# Mutations in a minibinder against an HTH cro/C1-type domain-containing protein

The target is an HTH cro/C1-type domain-containing protein from Actinomycetota.

Target sequence: MILVRQEIGDVLRDFRLQKGRTLRQVAGKASVALGYLSEVERGQKEASSEILASVAEALDVPISTIMREVGDRISVLEGLGGFPDVVPDDLVASVEPELSLH

Starting binder sequence: SFERRVKRLIRHAERLLRFVKRLRRRGKMISRVVVRVLENVYNKLKRLDKMMGMPLNPEKTEEYLDQAEEHLDIIENYLRKLE

Co-folded model of the target and the binder:
């Protein structure tokens, strides 16, 4: 399942790091609580549109640029469904017992 | 043969891992989840390569390799857009 809030948080964090800013610097400039922004970046909370606008402004990144990056990442993830985390045991065909006793 | 296909897909995954490294050195932002998927595909192909001496179910193995190849192609397309 694709969590939109997780991708939004990742993108916000990535732009913040690209700009060389700390979480505290961005939270202060956006007038949001430090802990709240931290939870947004980790995908634990969804930012309201007002919060997204304030953070985008604090980052000096257009909100359209943020949302385009989120959309691009979600588009890729939509294509990546179905691959198992482990090699399935059912790839191995059954063998006859006399072949397997060695 | 499955063995040849698996080794080809491993080489493809290795090229993409090197591509990720180059993009990072150039300061490109790359989705963490996409890189994790690439690493998972690579690791699973390496495990499957070690299983090539076993009697493998041909239909299941082909389906698995089809999925792996599709993922590598999607990931490659994503990385090329970042270039």

All structures and outcomes here are computed predictions, not measurements, and real binding may differ.

## R32Y

Compared with the starting design, which serves as the reference, R32Y is expected to reduce affinity. R32, in the binder's second helix, forms salt bridges with target D10 and D14, despite lying near target R13. Tyrosine only grazes target R73, so the lost charge pairing probably explains the decline.

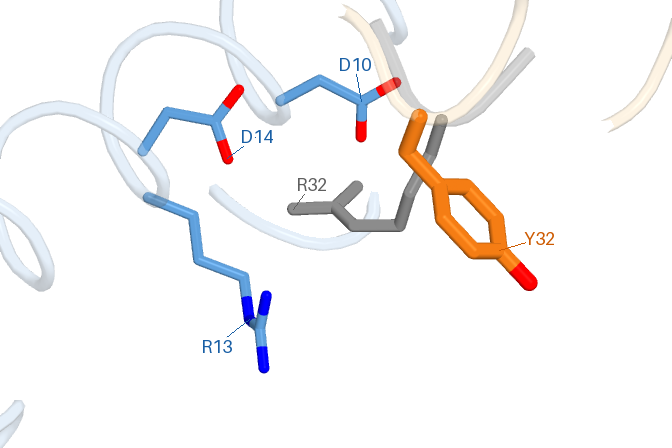
R32Y, with the old side chain in gray, the new one in orange, and target D10, R13 and D14 in blue. Each close-up shows one of several predicted models, with close polar atoms joined by dashes; only those that persist from model to model count as bonds in the text.

## M29Q and K60L

The candidate carrying M29Q and K60L is predicted to bind far worse. In the reference, loop residue M29 rests against target D14, F15 and Q18, while K60 in the third helix forms a salt bridge with target D90. The mutant cannot be placed reliably, and either lost hydrophobic contact or lost charge could be responsible.

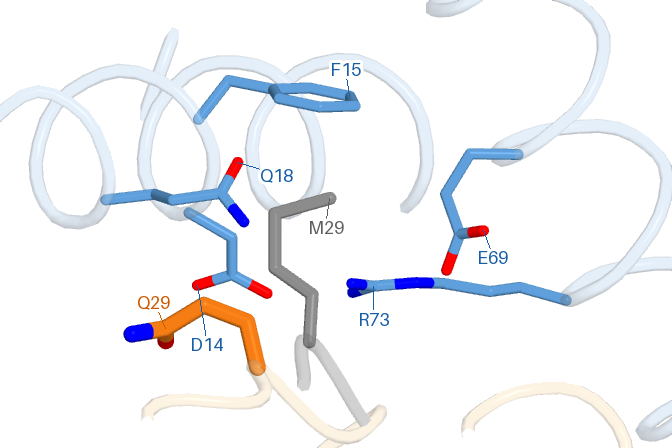
M29Q beside target D14, F15 and Q18.

## Q67A and H71A

Together, Q67A and H71A leave predicted binding about the same. In the binder's third helix, A67 still meets target F83. A71 gives up histidine's contact with F83 and its hydrogen bond to the target L80 backbone, only brushing L80. Neither original side chain appears essential.

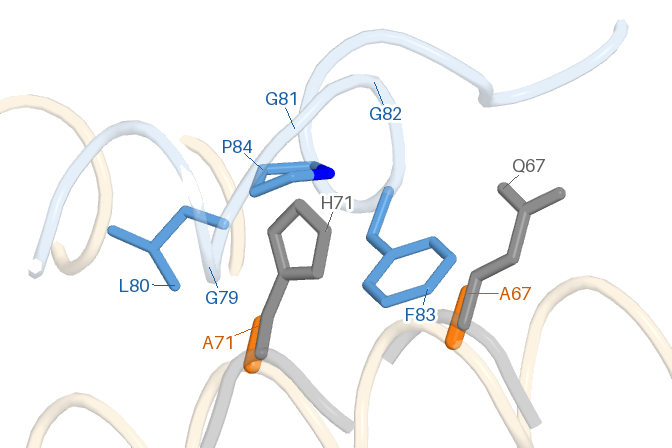
H71A and Q67A along target residues G79 to P84.

## N57L and Q67Y

Pairing N57L with Q67Y is predicted to diminish binding. Binder Y67 reaches target P84 as well as F83, but the pose shifts, and the binder loop spanning positions 54 to 57 loses its hold on target L91, V92 and A93, including backbone hydrogen bonds. That release plausibly causes the decline, though either mutation could trigger it.

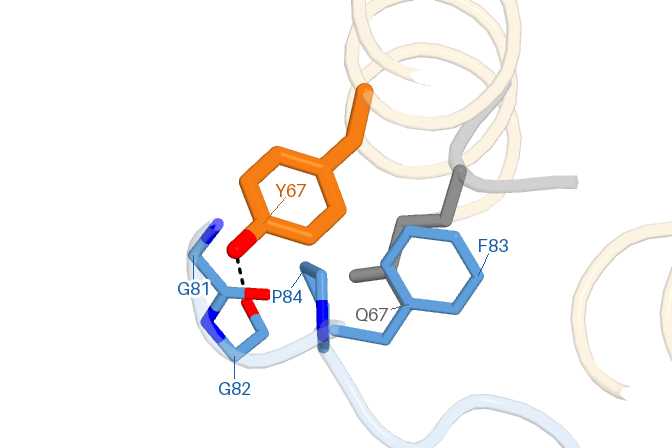
Q67Y near target F83 and P84.

## I74W

I74W is expected to reduce affinity sharply. I74, in the binder's third helix, lies against target G79 and L80, whereas the mutant has no dependable modelled complex. Tryptophan may be too large for such a close approach between helices.

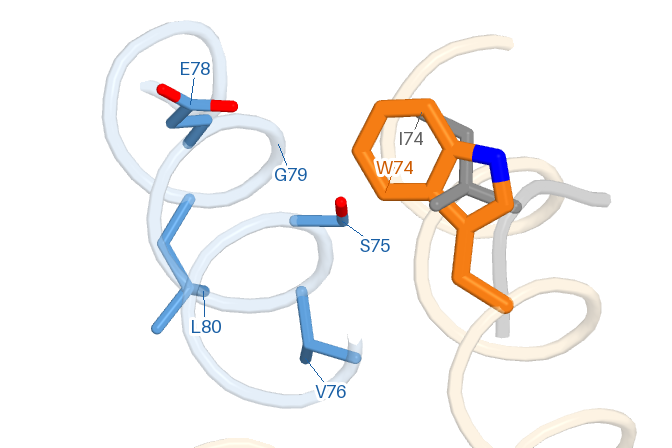
I74W with target V76, G79 and L80.

## V34Y

With V34Y, the binder is predicted to bind much worse. Its second-helix valine touches target V76, and the tyrosine variant's placement is uncertain. A bulky, hydroxyl-bearing ring probably fits poorly against this hydrophobic part of the target helix.

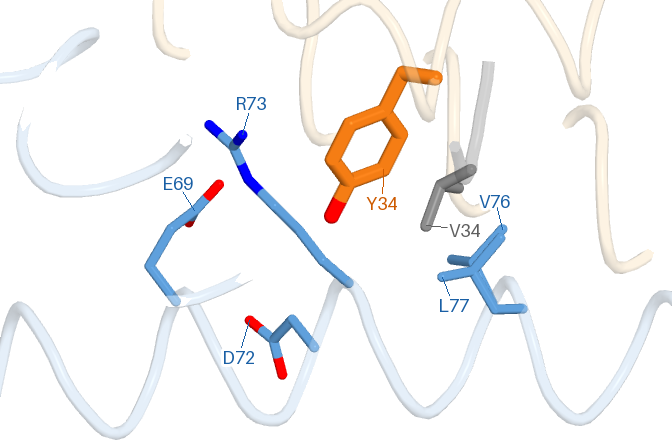
V34Y facing target R73, V76 and L77.

## N57G and H71F

The combination of N57G and H71F is predicted to diminish binding greatly. In the reference, N57 pairs its backbone with that of target L91, and H71 contacts target L80 and F83. No reliable arrangement emerges for the candidate. Glycine may loosen the loop, or phenylalanine may fit poorly where histidine made a hydrogen bond.

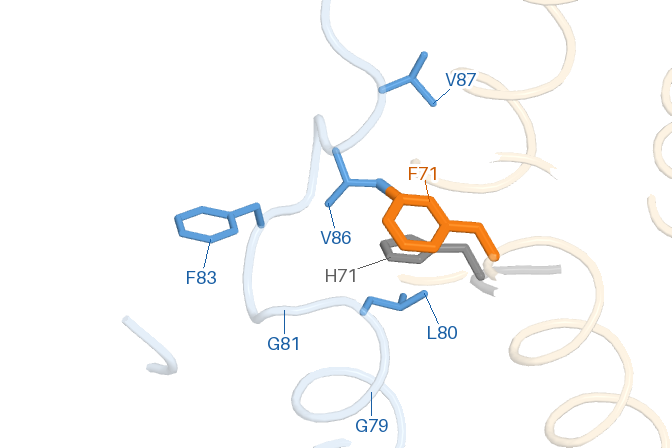
H71F next to target L80 and F83.

## K44Q

K44Q is expected to enhance affinity greatly, and this candidate becomes the reference. In the binder's second helix, lysine lies along the target loop and hydrogen-bonds to the backbone of its D85. Glutamine keeps that bond and adds one to the target V87 backbone, while binder N40 gains one to the target P84 backbone. An amide both donates and accepts hydrogen bonds, which likely suits this exposed main chain.

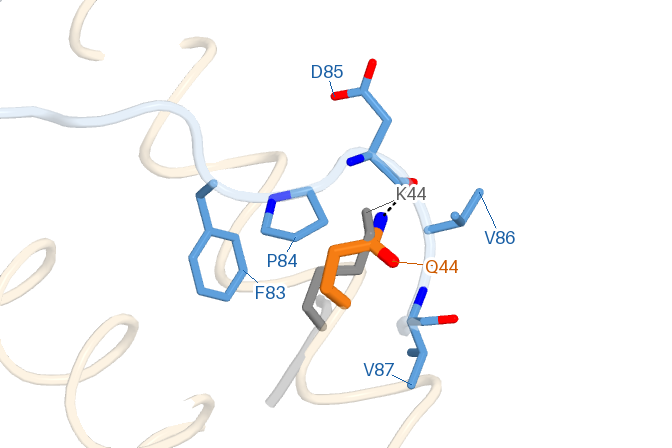
K44Q alongside target residues F83 to V87.

## I74N

Against the new reference, I74N is predicted to bind far worse. Asparagine hydrogen-bonds to the backbone of target G79 but forfeits isoleucine's packing against G79 and L80. Taken with I74W, this suggests a need for a hydrophobic side chain of moderate size.

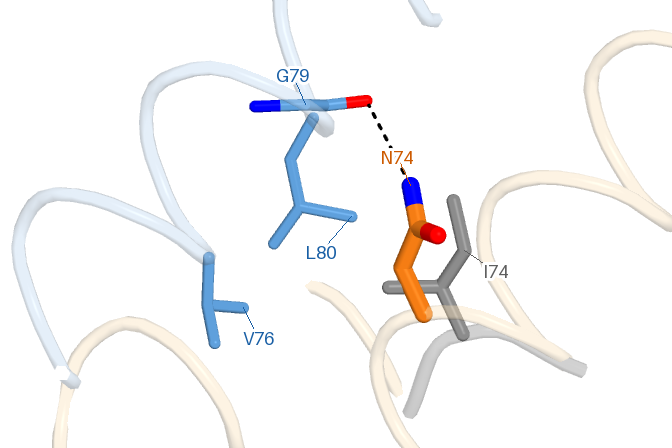
I74N with target V76, G79 and L80.

## N57M

Little change in affinity is expected from N57M. This binder loop position keeps its backbone hydrogen bond to target L91, and methionine adds contact with target L91 and A93. The backbone pairing seems to matter more than extra side-chain contact.

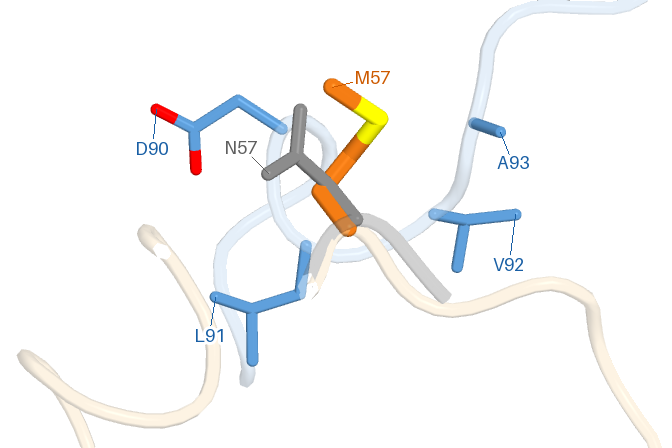
N57M beside target residues D90 to A93.

## A68Y

A68Y is predicted to diminish binding. Alanine in the binder's third helix sits against target F83, whereas tyrosine meets target P84 and V87 and hydrogen-bonds to the D85 backbone. Binder V41 and Q44 lose touch with F83 as R36 and V37 gain it, and binder N40 loses its hydrogen bond. The larger ring apparently disturbs a better fit around F83.

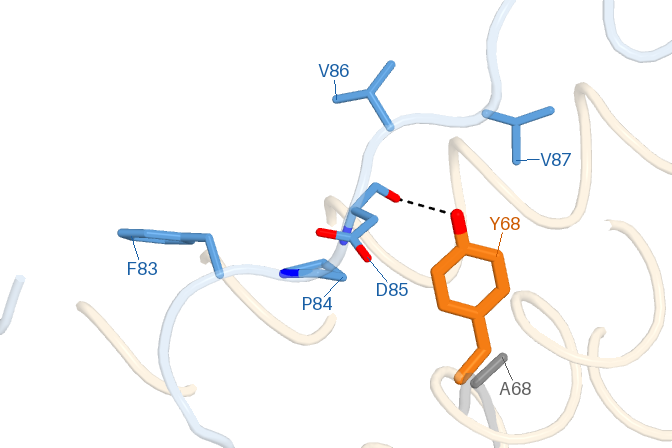
A68Y among target residues F83 to V87.

## I30V and R47E

I30V and R47E together are predicted to boost binding, and both enter the reference. Binder loop position 30 remains peripheral, grazing target D14. In the second helix, E47 loses arginine's hydrogen bond to the target D85 backbone and only skims target V87, while binder Q44 gains a bond to the target P84 backbone. Better seating of Q44 may help, but neither mutation can be credited alone.

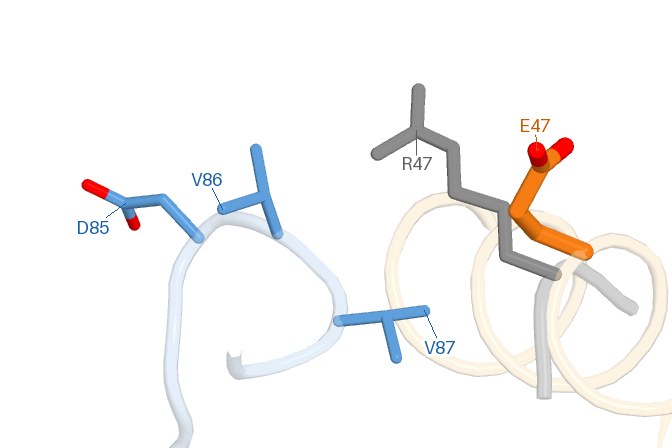
R47E near target D85, V86 and V87.

## Q67E

The Q67E candidate is predicted to bind about as well as the reference. Glutamate leans on target F83 just as glutamine does. Alanine also kept this contact, suggesting that it depends little on the side chain's polar tip.

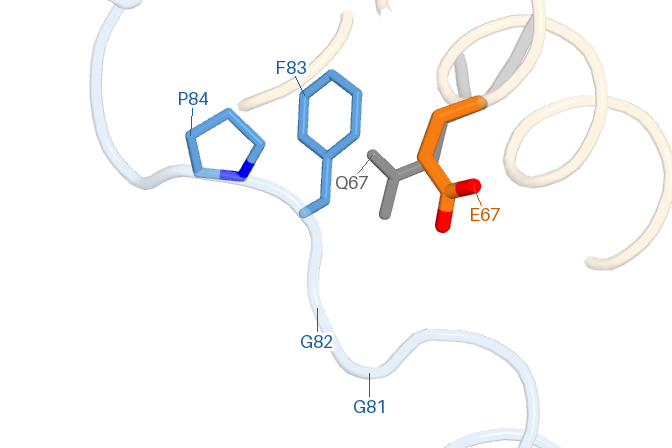
Q67E with target G82, F83 and P84.

## N40S and Y64A

Introducing N40S with Y64A is expected to reduce affinity. Y64 in the binder's third helix spans target F83, P84, P88 and L91, whereas alanine meets only V86. Binder S40 touches target F83 but lacks asparagine's hydrogen bond to the P84 backbone. Losing the broad aromatic surface is a plausible cause, although both mutations may contribute.

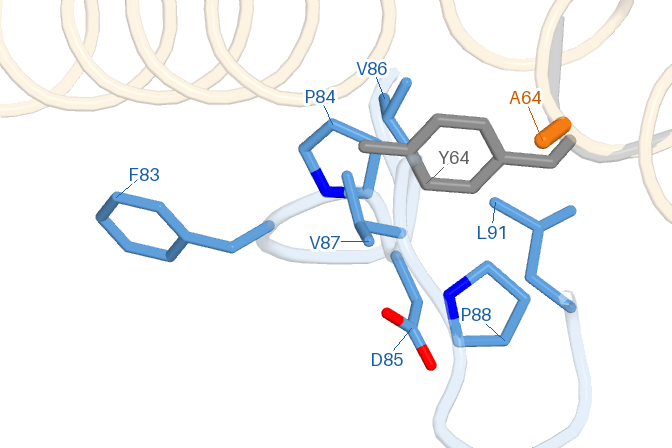
Y64A amid target F83, P84, V86, P88 and L91.

## R32V and Q44N

A candidate with R32V and Q44N is predicted to bind worse. Binder V32 makes no lasting contact, so the salt bridges to target D10 and D14 disappear. The shorter N44 keeps hydrogen bonds to the target backbone at P84 and D85 but misses V87. Either loss could matter, and the first echoes R32Y.

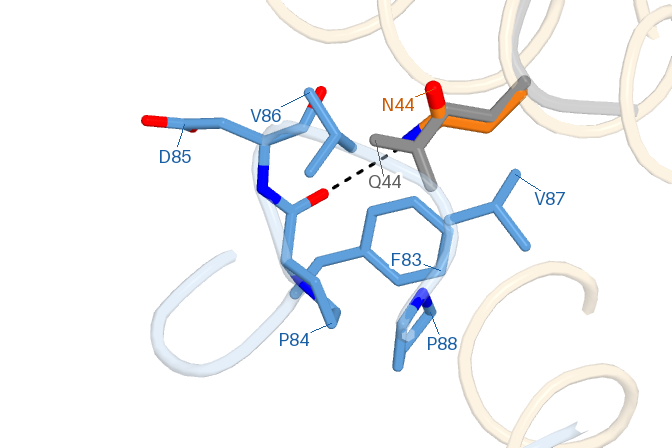
Q44N along target residues F83 to P88.

## V33S

V33S is expected to enhance affinity and joins the reference. Serine in the binder's second helix preserves valine's contact with target L77 and adds a hydrogen bond to target E7. A small hydroxyl group probably suits this border between hydrophobic and charged surface.

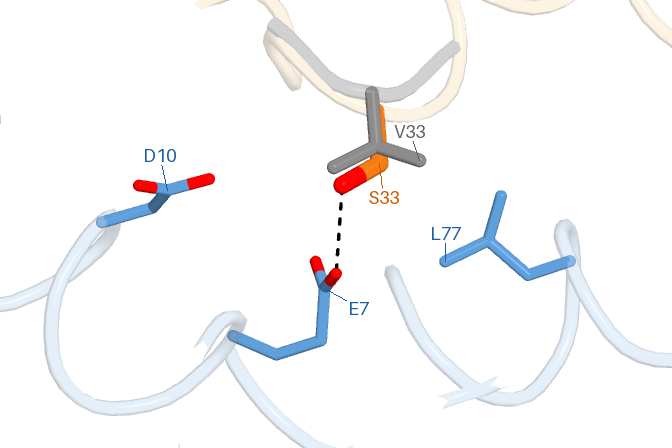
V33S with target E7, D10 and L77.

## V34I

Predicted binding is essentially unchanged by V34I. Both side chains rest against target V76 and L77, so the site seems to tolerate a slightly larger aliphatic residue, in contrast to tyrosine.

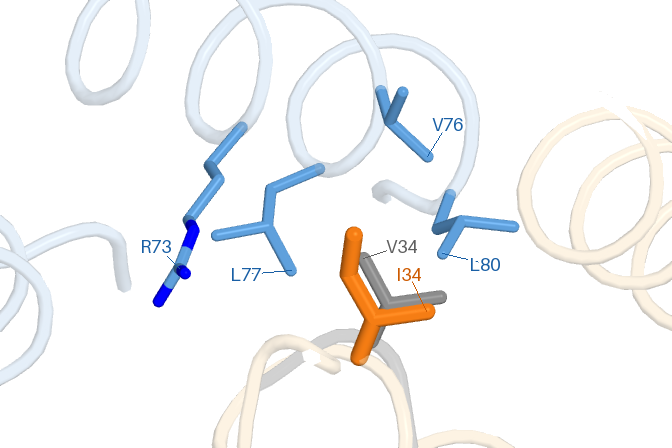
V34I facing target V76 and L77.

## V37I

V37I is expected to leave affinity about level. This position in the binder's second helix contacts target L80 with either residue. Neither the extra carbon nor a new contact between binder N57 and target A93 brings an evident benefit, and the reference keeps valine.

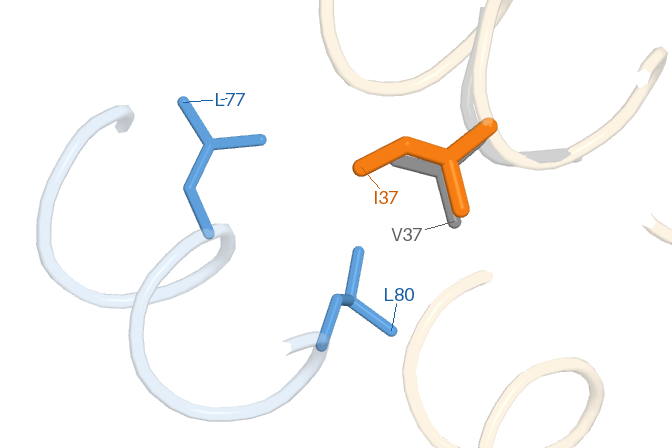
V37I beside target L77 and L80.

## The design with I30V, V33S, K44Q and R47E

The best design overall carries I30V, V33S, K44Q and R47E, and is predicted to bind far better than the starting design.

Final binder sequence: SFERRVKRLIRHAERLLRFVKRLRRRGKMVSRSVVRVLENVYNQLKELDKMMGMPLNPEKTEEYLDQAEEHLDIIENYLRKLE

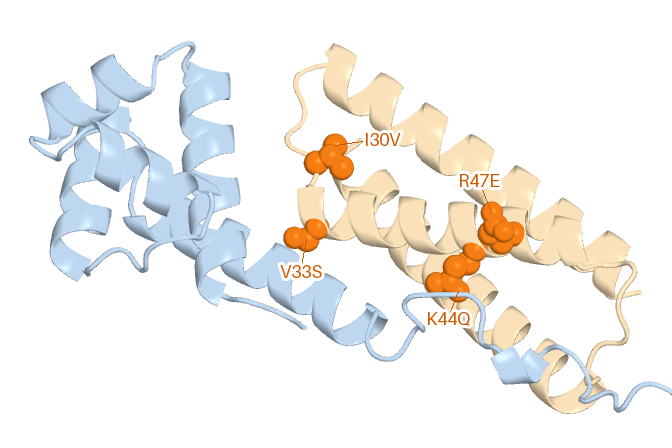
The whole final complex, with the target in pale blue, the binder in pale orange and the side chains that differ from the start as orange spheres.

## What the predictions favor

Along the target loop from F83 to A93, the predictions favor hydrogen bonds to exposed backbone, supported by hydrophobic packing. Glutamine at binder position 44 is the clearest preference, accompanied by N40. A small residue at 68 appears to leave room for target F83. Aromatic Y64, the K60 salt bridge, backbone pairing through the binder loop at 55 and 57, and V30 with E47 also seem useful, although their support comes from paired mutations.

Against the target helices, the predictions favor moderately sized aliphatic residues at binder positions 34, 37 and 74, covering target V76, L77 and L80. They also favor arginine at 32 opposite target D10 and D14, and serine at 33 near target E7.

The changes to avoid are large aromatic residues at binder positions 34, 68 and 74, a polar replacement at 74, and removal of the positive charge at 32. As I74N and A68Y suggest, a new hydrogen bond need not improve predicted binding when it comes at the expense of well-fitted packing.